A phenylalanine sits in a loop of the DUF551 domain-containing protein from unclassified Caudoviricetes, offering a binder an oily ring amid polar neighbours. That protein was the target for a 90-residue minibinder, altered one residue at a time. All structures and verdicts on binding here were computed, not measured.

Target sequence: MAKLDRAKWPTLAKAFDEYGHSYKFDDMFDAKVRSDSNYVVLCWKIDEDFYEMADLASDGNGNWEMQNDMFDGISLKQWKSLKITPQCDWFTYDGDGN

Starting binder: FGFMRGLNEEDRRRFDRIIEIANEHIEEIEEAKRAGASDEELLEVAKWAKVKAQLQVWLENPDNFLIKHKDNINMVLNELFDDALRRALQ

Predicted structure:
Amino acid sequence: MAKLDRAKWPTLAKAFDEYGHSYKFDDMFDAKVRSDSNYVVLCWKIDEDFYEMADLASDGNGNWEMQNDMFDGISLKQWKSLKITPQCDWFTYDGDGN
Amino acid sequence: FGFMRGLNEEDRRRFDRIIEIANEHIEEIEEAKRAGASDEELLEVAKWAKVKAQLQVWLENPDNFLIKHKDNINMVLNELFDDALRRALQ
């Protein structure tokens, strides 16, 4: 569980920046990466025990789209309990993304 | 859901599964109602159940399906959870 590095995820970071959100890619608190690395959920701390998320999917060619409008805020406990794999394990892709 | 008439067989099966996932998480709202949750508690339970359902859908499906159908997926989930919350708040 670690925030995503812009240097390893340049196309994702560029796509997110182009949406113009008030939260910056580089200021994310944490992230969850699906095992195929084509789906990510990014998380920012907005206030005490209030985190917002954004999810993005890739076509595998460096083209990323937000899949939902920003989720309603959730607690840190809720964020930590979310599982992004069918096996209920946390999985973070440690390779270069797109 | 009218758009489902135009789906190929594979996409139709995926949307049937999405509805199943939503209904499984909607049960959390109904259980909370049966347990005597206040309206304020039901709103929070529904918010959390919907987040979990959304993430499960995005975890179970390939990216080309998700990107192609994101608006319809969101509409289905929003409508099912809005209906479930409305029923629970009656």
């Amino acid at each position: 569980m670690a925030k995503l590095d812009r240097a390893k995820w340049p196309t994702l970071a560029k796509a997110f920046d182009e949406y113009g959100h008030s939260y910056k890619f580089d200021d994310m608190f944490d992230a969850k990466v699906r095992s195929d690395s084509n789906y990510v959920v990014l998380c920012w701390k907005i206030d005490e025990d209030f985190y917002e998320m954004a999810d993005l999917a890739s076509d595998g060619n460096g083209n990323w789209e937000m899949q939902n409008d920003m989720f309603d805020g959730i607690s840190l406990k809720q964020w930590k309990s979310l599982k992004i794999t069918p096996q209920c394990d946390w999985f973070t892709y440690d390779g270069d993304g797109n | 859901f009218g758009f489902m008439r135009g789906l190929n067989e594979e996409d139709r099966r995926r949307f049937d599964r999405i509805i199943e996932i939503a209904n499984e998480h909607i049960e959390e709202i109904e259980e909370a109602k049966r347990a005597g949750a206040s309206d304020e508690e039901l709103l929070e339970v529904a918010k959390w159940a919907k987040v979990k359902a959304q993430l499960q859908v995005w975890l179970e499906n390939p990216d080309n399906f998700l990107i192609k159908h994101k608006d319809n997926i969101n509409m289905v989930l929003n409508e099912l959870f809005d209906d479930a919350l409305r029923r629970a708040l009656q």

In the starting model, the binder's third helix laid Val51 and Leu55 against that ring, target Phe71, and Trp48 against target Leu82. Its fourth helix placed Ile67 on target Ala57 and paired Lys70 with target Glu65.

## Round 1: Leu59

Changing the binder's leucine 59 to alanine was expected to help. On helix 3, leucine had touched target Arg34, Tyr39 and Ile84, whereas alanine only grazed Thr85. Binder Gln54 gained a hydrogen bond to target Asn68, while binder Asn61 lost one to target Arg34. Less bulk may have let the helix settle differently. Ala59 entered the working design.

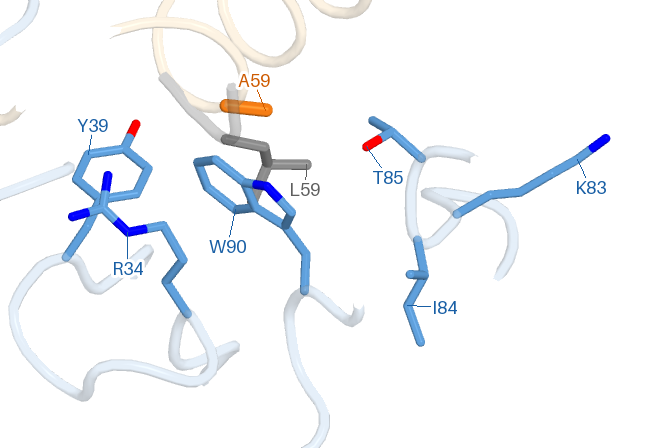
Leucine 59 (gray) to alanine (orange), with target residues including Arg34, Tyr39 and Thr85 in blue. Only one of the repeated predictions is pictured each time, with dashes for its possible hydrogen bonds; the text counts only contacts that most of the models share.

## Round 2: Trp58

Tryptophan 58 to glycine was also expected to help, and was kept. The position gave up its contacts with target Tyr39, Gln67 and Asn68 but retained a backbone hydrogen bond to Arg34. Binder Asn61 regained its bond to that arginine, and binder Leu55 reached target Val41 and Met53, suggesting that the large ring had propped helix 3 away.

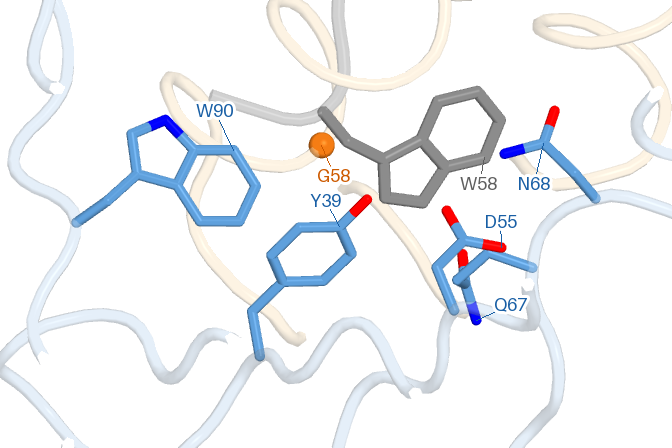
Tryptophan 58 to glycine, near target Tyr39, Gln67 and Asn68.

## Round 3: Leu55

Swapping leucine 55 to phenylalanine on helix 3 was expected to hurt. Leucine had touched target Val41, Met53, Phe71 and Leu82; the ring kept only Val41 and Leu82. A flat, rigid side chain probably fitted this hydrophobic patch less comfortably.

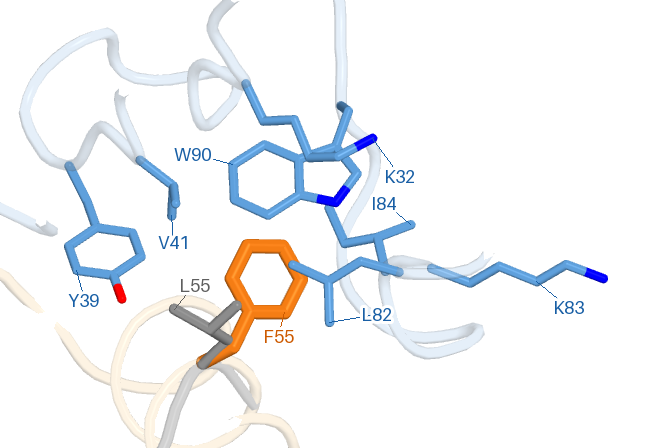
Leucine 55 to phenylalanine, with target Val41, Leu82 and Trp90.

## Round 4: Gln54

Glutamine 54 to arginine was expected to make little difference, so glutamine stayed. From helix 3, both long polar side chains hydrogen-bonded to target Asn68 and leaned on target Phe71. The added charge found no acidic partner.

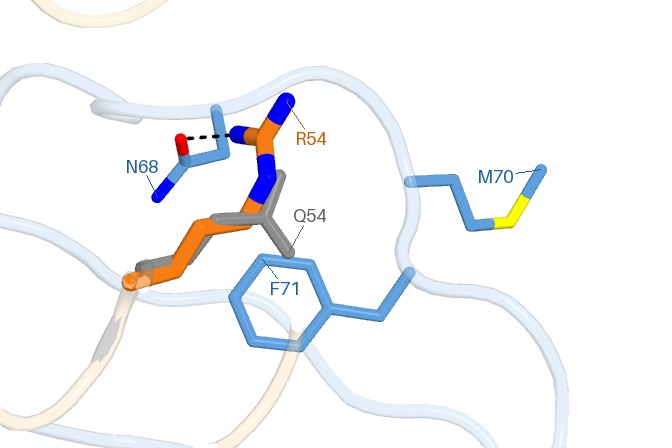
Glutamine 54 to arginine, beside target Asn68, Met70 and Phe71.

## Round 5: Leu66

On helix 4, leucine 66 to threonine was expected to hurt. Leucine had rested on target Tyr39 and Ala57, but the shorter, more polar threonine made no stable contact. The binder shifted and its Val51 left target Phe71, hinting that leucine helped set the overall position.

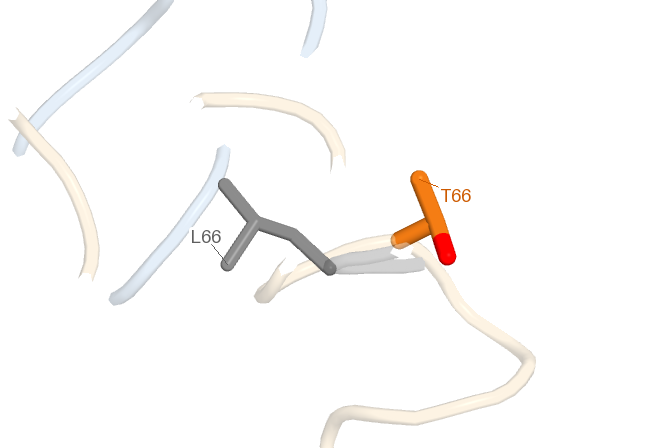
Leucine 66 to threonine, with the old binder overlaid on the new pose.

## Round 6: Gln54

With glutamine 54 to leucine, expected binding stayed about level, and the change was not kept. Leucine touched target Asn68 and Met70, giving up the hydrogen bond and the contact with target Phe71. That bond appeared dispensable, or else the new packing offset its loss.

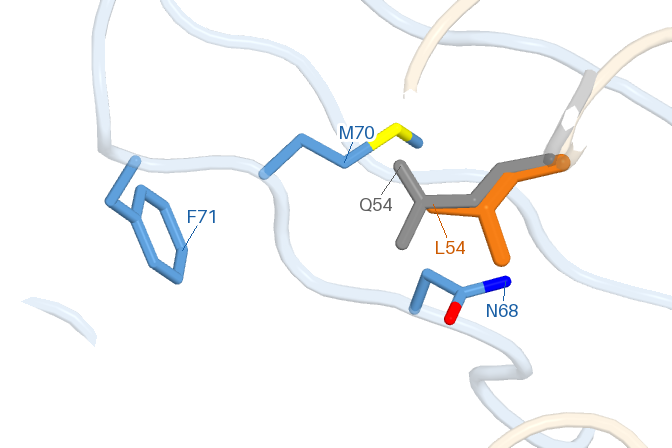
Glutamine 54 to leucine, near target Asn68, Met70 and Phe71.

## Round 7: Lys70

Turning lysine 70 to tyrosine was expected to hurt badly. From helix 4, lysine's charged tip had formed a salt bridge with target Glu65 and a hydrogen bond to the backbone of target Met66. Tyrosine kept only the packing against target Gln67, apparently a poor substitute for both links.

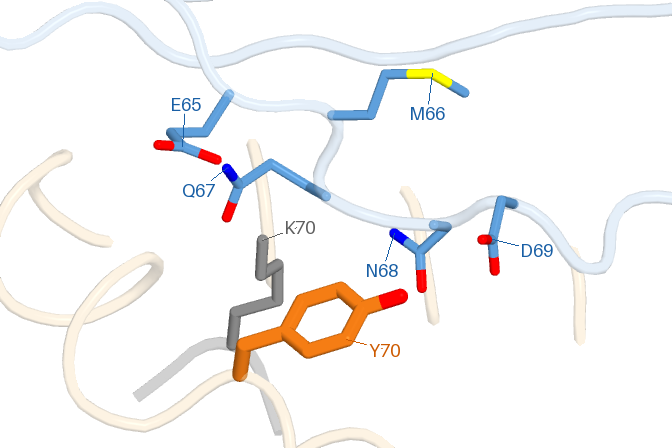
Lysine 70 to tyrosine, with target Glu65, Met66 and Gln67.

## Round 8: Ile67

Isoleucine 67 to proline was expected to hurt severely. Isoleucine had spanned target Ala57, Ser58, Asp59 and Glu65, of which proline merely brushed the last. Binder Gln54 and Gly58 also lost hydrogen bonds. Proline lacks the backbone hydrogen that helices rely on, so it may have distorted helix 4.

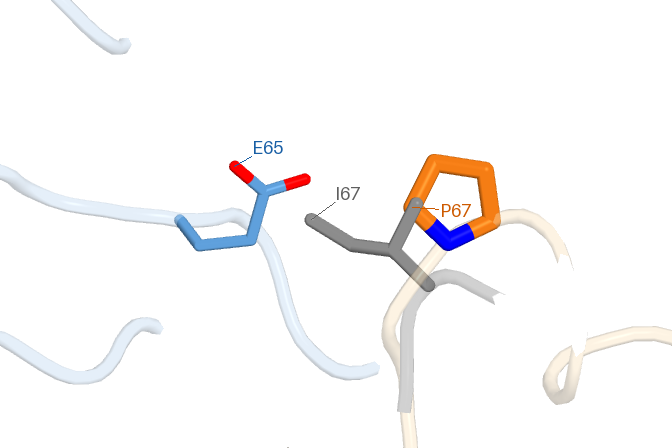
Isoleucine 67 to proline near target Glu65, with the old binder overlaid on the new pose.

## Round 9: Leu55

The change of leucine 55 to arginine was expected to hurt a great deal. The binder could no longer be placed reliably, leaving no new contacts to interpret. Burying a charge among target Val41, Met53, Phe71 and Leu82 would plausibly be costly.

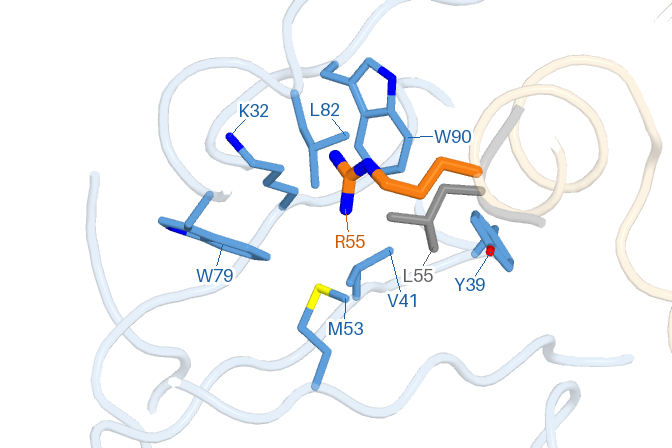
Leucine 55 to arginine, overlaid on the earlier pose near target Val41, Met53 and Leu82.

## Round 10: Leu55

Leucine 55 to valine was expected neither to help nor to hurt, and leucine remained. Valine kept target Val41 and Leu82, lost Met53 and Phe71, and added Trp90. Phenylalanine had lost the same partners, so its setback more likely reflected size or shape.

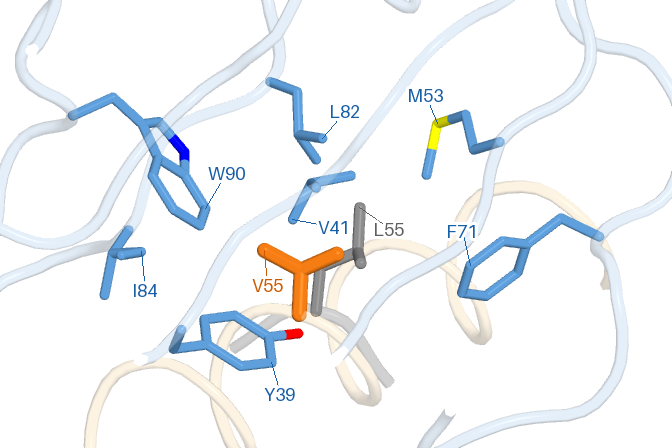
Leucine 55 to valine, among target Val41, Leu82 and Trp90.

## Round 11: Lys70

Taking lysine 70 to tryptophan was expected to hurt sharply. The ring lay against target Gln67 and hydrogen-bonded to its backbone, but the links to target Glu65 and Met66 vanished. As with tyrosine, a neutral aromatic seemed unable to replace a flexible positive charge.

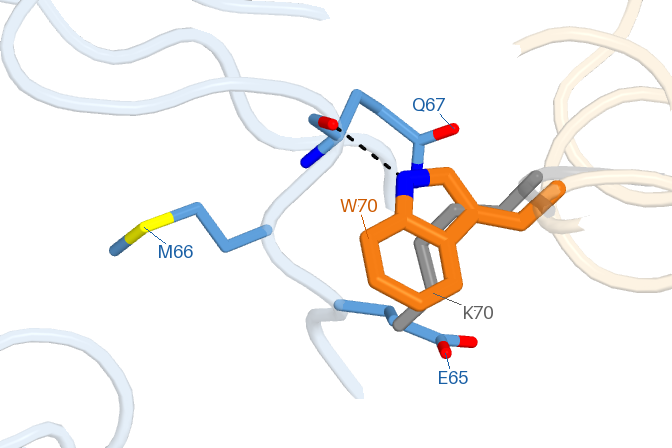
Lysine 70 to tryptophan, beside target Glu65, Met66 and Gln67.

## Round 12: Asp63

Aspartate 63 to methionine, early in helix 4, was expected to hurt. Aspartate had touched target Asn38 and Ser58 and sat near the like-charged Asp36. Methionine removed that repulsion but lay along target Ala57, Ser58 and Asp59 instead. Its length, or leaving Asn38, may have outweighed the relief.

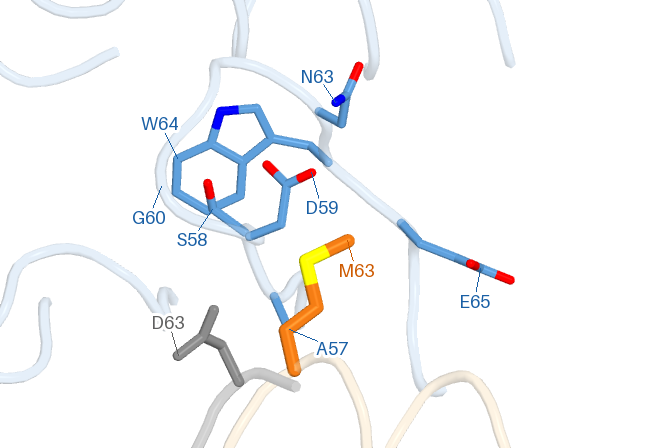
Aspartate 63 to methionine, with target Ala57, Ser58 and Asp59.

## Round 13: Ile67

Switching isoleucine 67 to lysine was expected to hurt. Lysine touched target Glu65 without forming a salt bridge and let go of target Ala57, Ser58 and Asp59. Despite the nearby acids, this spot seemed to prefer compact nonpolar packing.

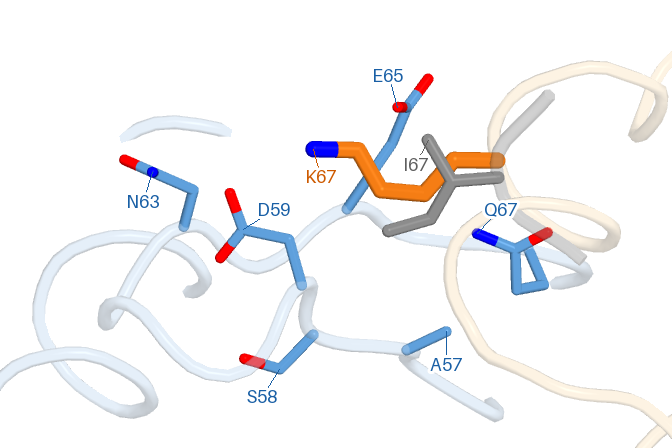
Isoleucine 67 to lysine, near target Ala57, Asp59 and Glu65.

## Round 14: Trp48

Tryptophan 48 to serine was expected to hurt greatly. On helix 3, the broad ring had covered target Ile74, Gln78 and Leu82. Serine offered just a hydrogen bond to Gln78, probably too little to repay the lost hydrophobic contact.

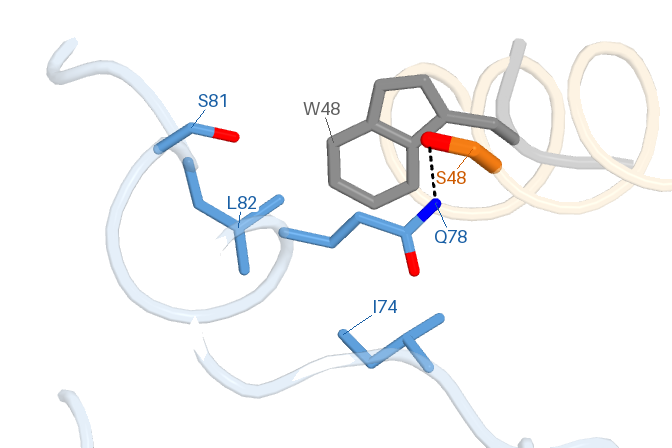
Tryptophan 48 to serine, with target Ile74, Gln78 and Leu82.

## Round 15: Leu66

Enlarging leucine 66 to tyrosine was expected to hurt. The side chain left target Tyr39 and Ala57 to touch Gln67 and hydrogen-bond to Asn68. Binder Gly58 and Asn61 lost their backbone bonds to target Arg34, suggesting that the ring disturbed the neighbouring fit.

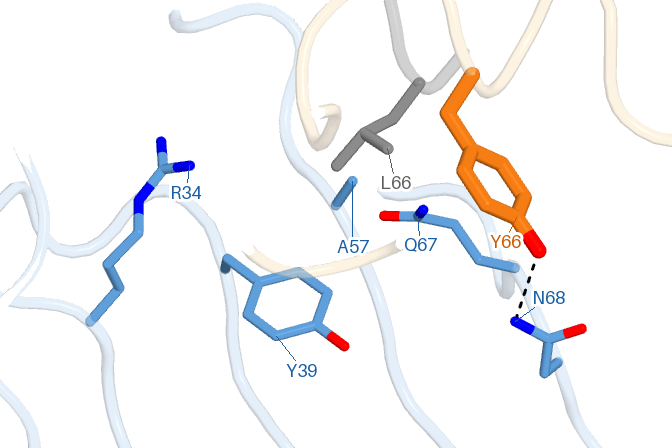
Leucine 66 to tyrosine, among target Tyr39, Ala57, Gln67 and Asn68.

## Round 16: Gly58

Glycine 58 to valine was expected to hurt badly. Valine touched target Tyr39, but binder positions 58 and 61 lost their backbone bonds to target Arg34, and binder Leu55 left target Val41 and Met53. As with tryptophan, a side chain here seemed to obstruct close approach.

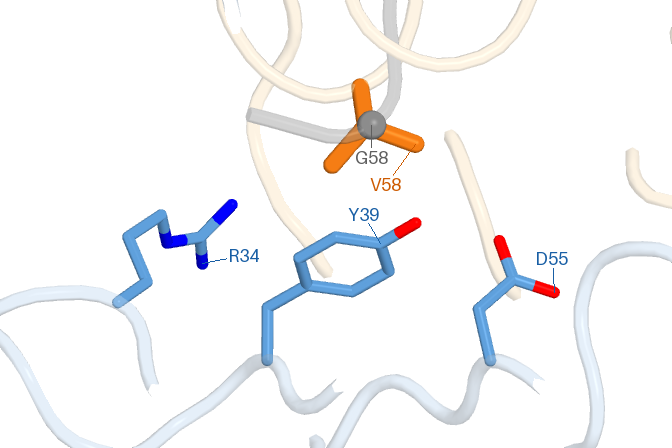
Glycine 58 to valine, beside target Arg34, Tyr39 and Asp55.

## Round 17: Glu60

At the end of helix 3, glutamate 60 to valine was expected to help, and it joined the working design. Glutamate had touched target Gln87; valine only skimmed Arg34 and Thr85, which explains little. The benefit may have arisen elsewhere: binder Lys47 gained a salt bridge and hydrogen bond with target Asp72, and binder Gln56 met target Ile84.

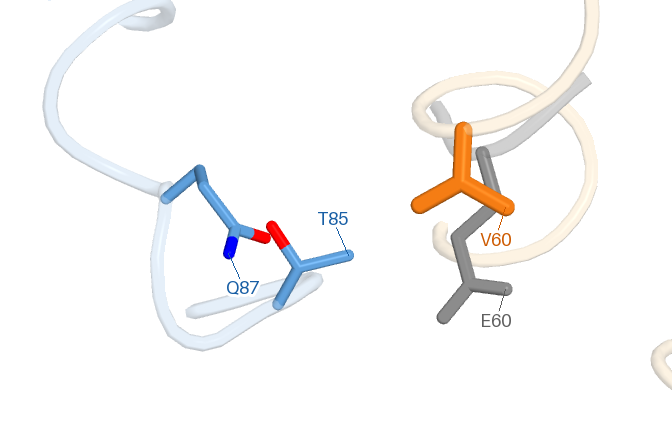
Glutamate 60 to valine, near target Thr85 and Gln87.

## Round 18: Asp63

Trimming aspartate 63 to alanine was expected to help, and the change was carried forward. Alanine kept the contact with target Asn38 and dropped the one with Ser58. A small, neutral, helix-friendly residue may suit these acidic surroundings, removing the charge without methionine's bulk.

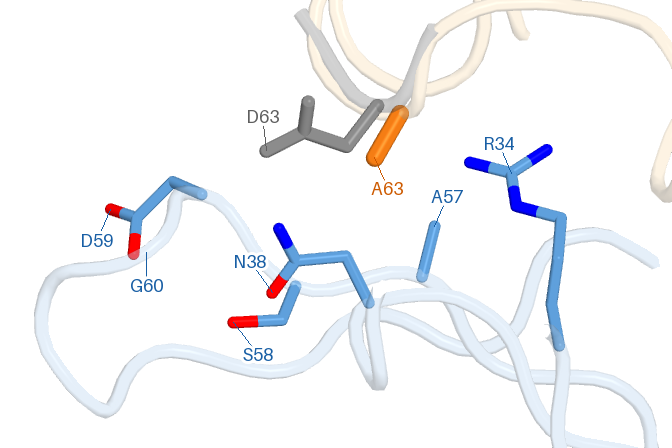
Aspartate 63 to alanine, with target Asn38, Ser58 and Asp59.

## Round 19: Ile67

Isoleucine 67 to leucine left expected binding essentially unchanged, so isoleucine stayed. Both touched target Ala57, Ser58, Asp59 and Glu65, suggesting that size and nonpolar character mattered more than where the side chain branched.

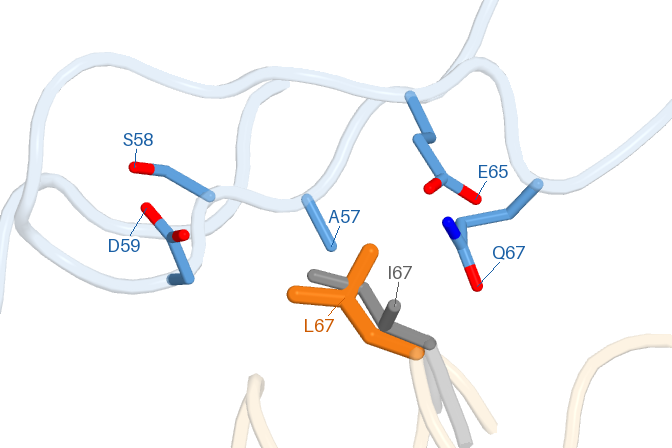
Isoleucine 67 to leucine, against target Ala57, Ser58, Asp59 and Glu65.

## The resulting design

The best design combined leucine 59 to alanine, tryptophan 58 to glycine, glutamate 60 to valine and aspartate 63 to alanine. It was predicted to bind far better than the start, with a confidently modelled interface.

Final binder: FGFMRGLNEEDRRRFDRIIEIANEHIEEIEEAKRAGASDEELLEVAKWAKVKAQLQVGAVNPANFLIKHKDNINMVLNELFDDALRRALQ

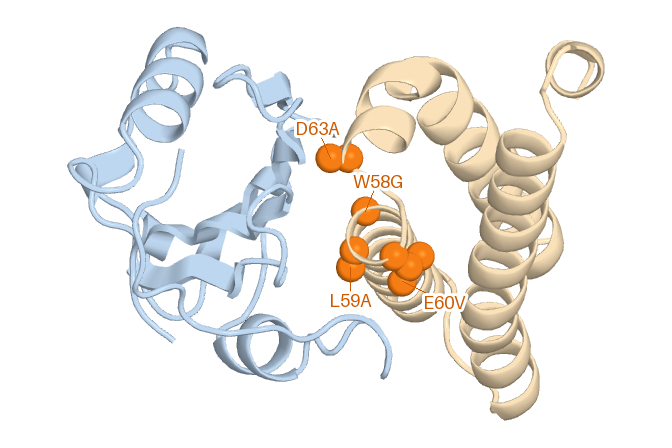
The final complex, with the target pale blue, the binder pale orange and side chains that differ from the start as orange spheres.

## What this target wants

On binder helix 3, the predictions favored a broad aromatic at 48 to cover target Ile74 and Leu82, and leucine or valine at 55 against target Val41 and Leu82. On helix 4, they favored leucine at 66 against target Tyr39 and Ala57, isoleucine or leucine at 67, and lysine at 70 to pair with target Glu65.

Between those anchors, smaller residues were preferred: glycine at 58 and alanine at 59, where the binder's backbone bonded to target Arg34, then neutral valine at 60 and alanine at 63 in place of acids. Binder position 54 was tolerant, accepting glutamine, arginine or leucine.

The predictions argued against shrinking binder position 48 to serine, placing a ring or positive charge at 55, adding bulk at 58 or 63, using threonine or tyrosine at 66, putting proline or lysine at 67, and trading the lysine at 70 for an aromatic.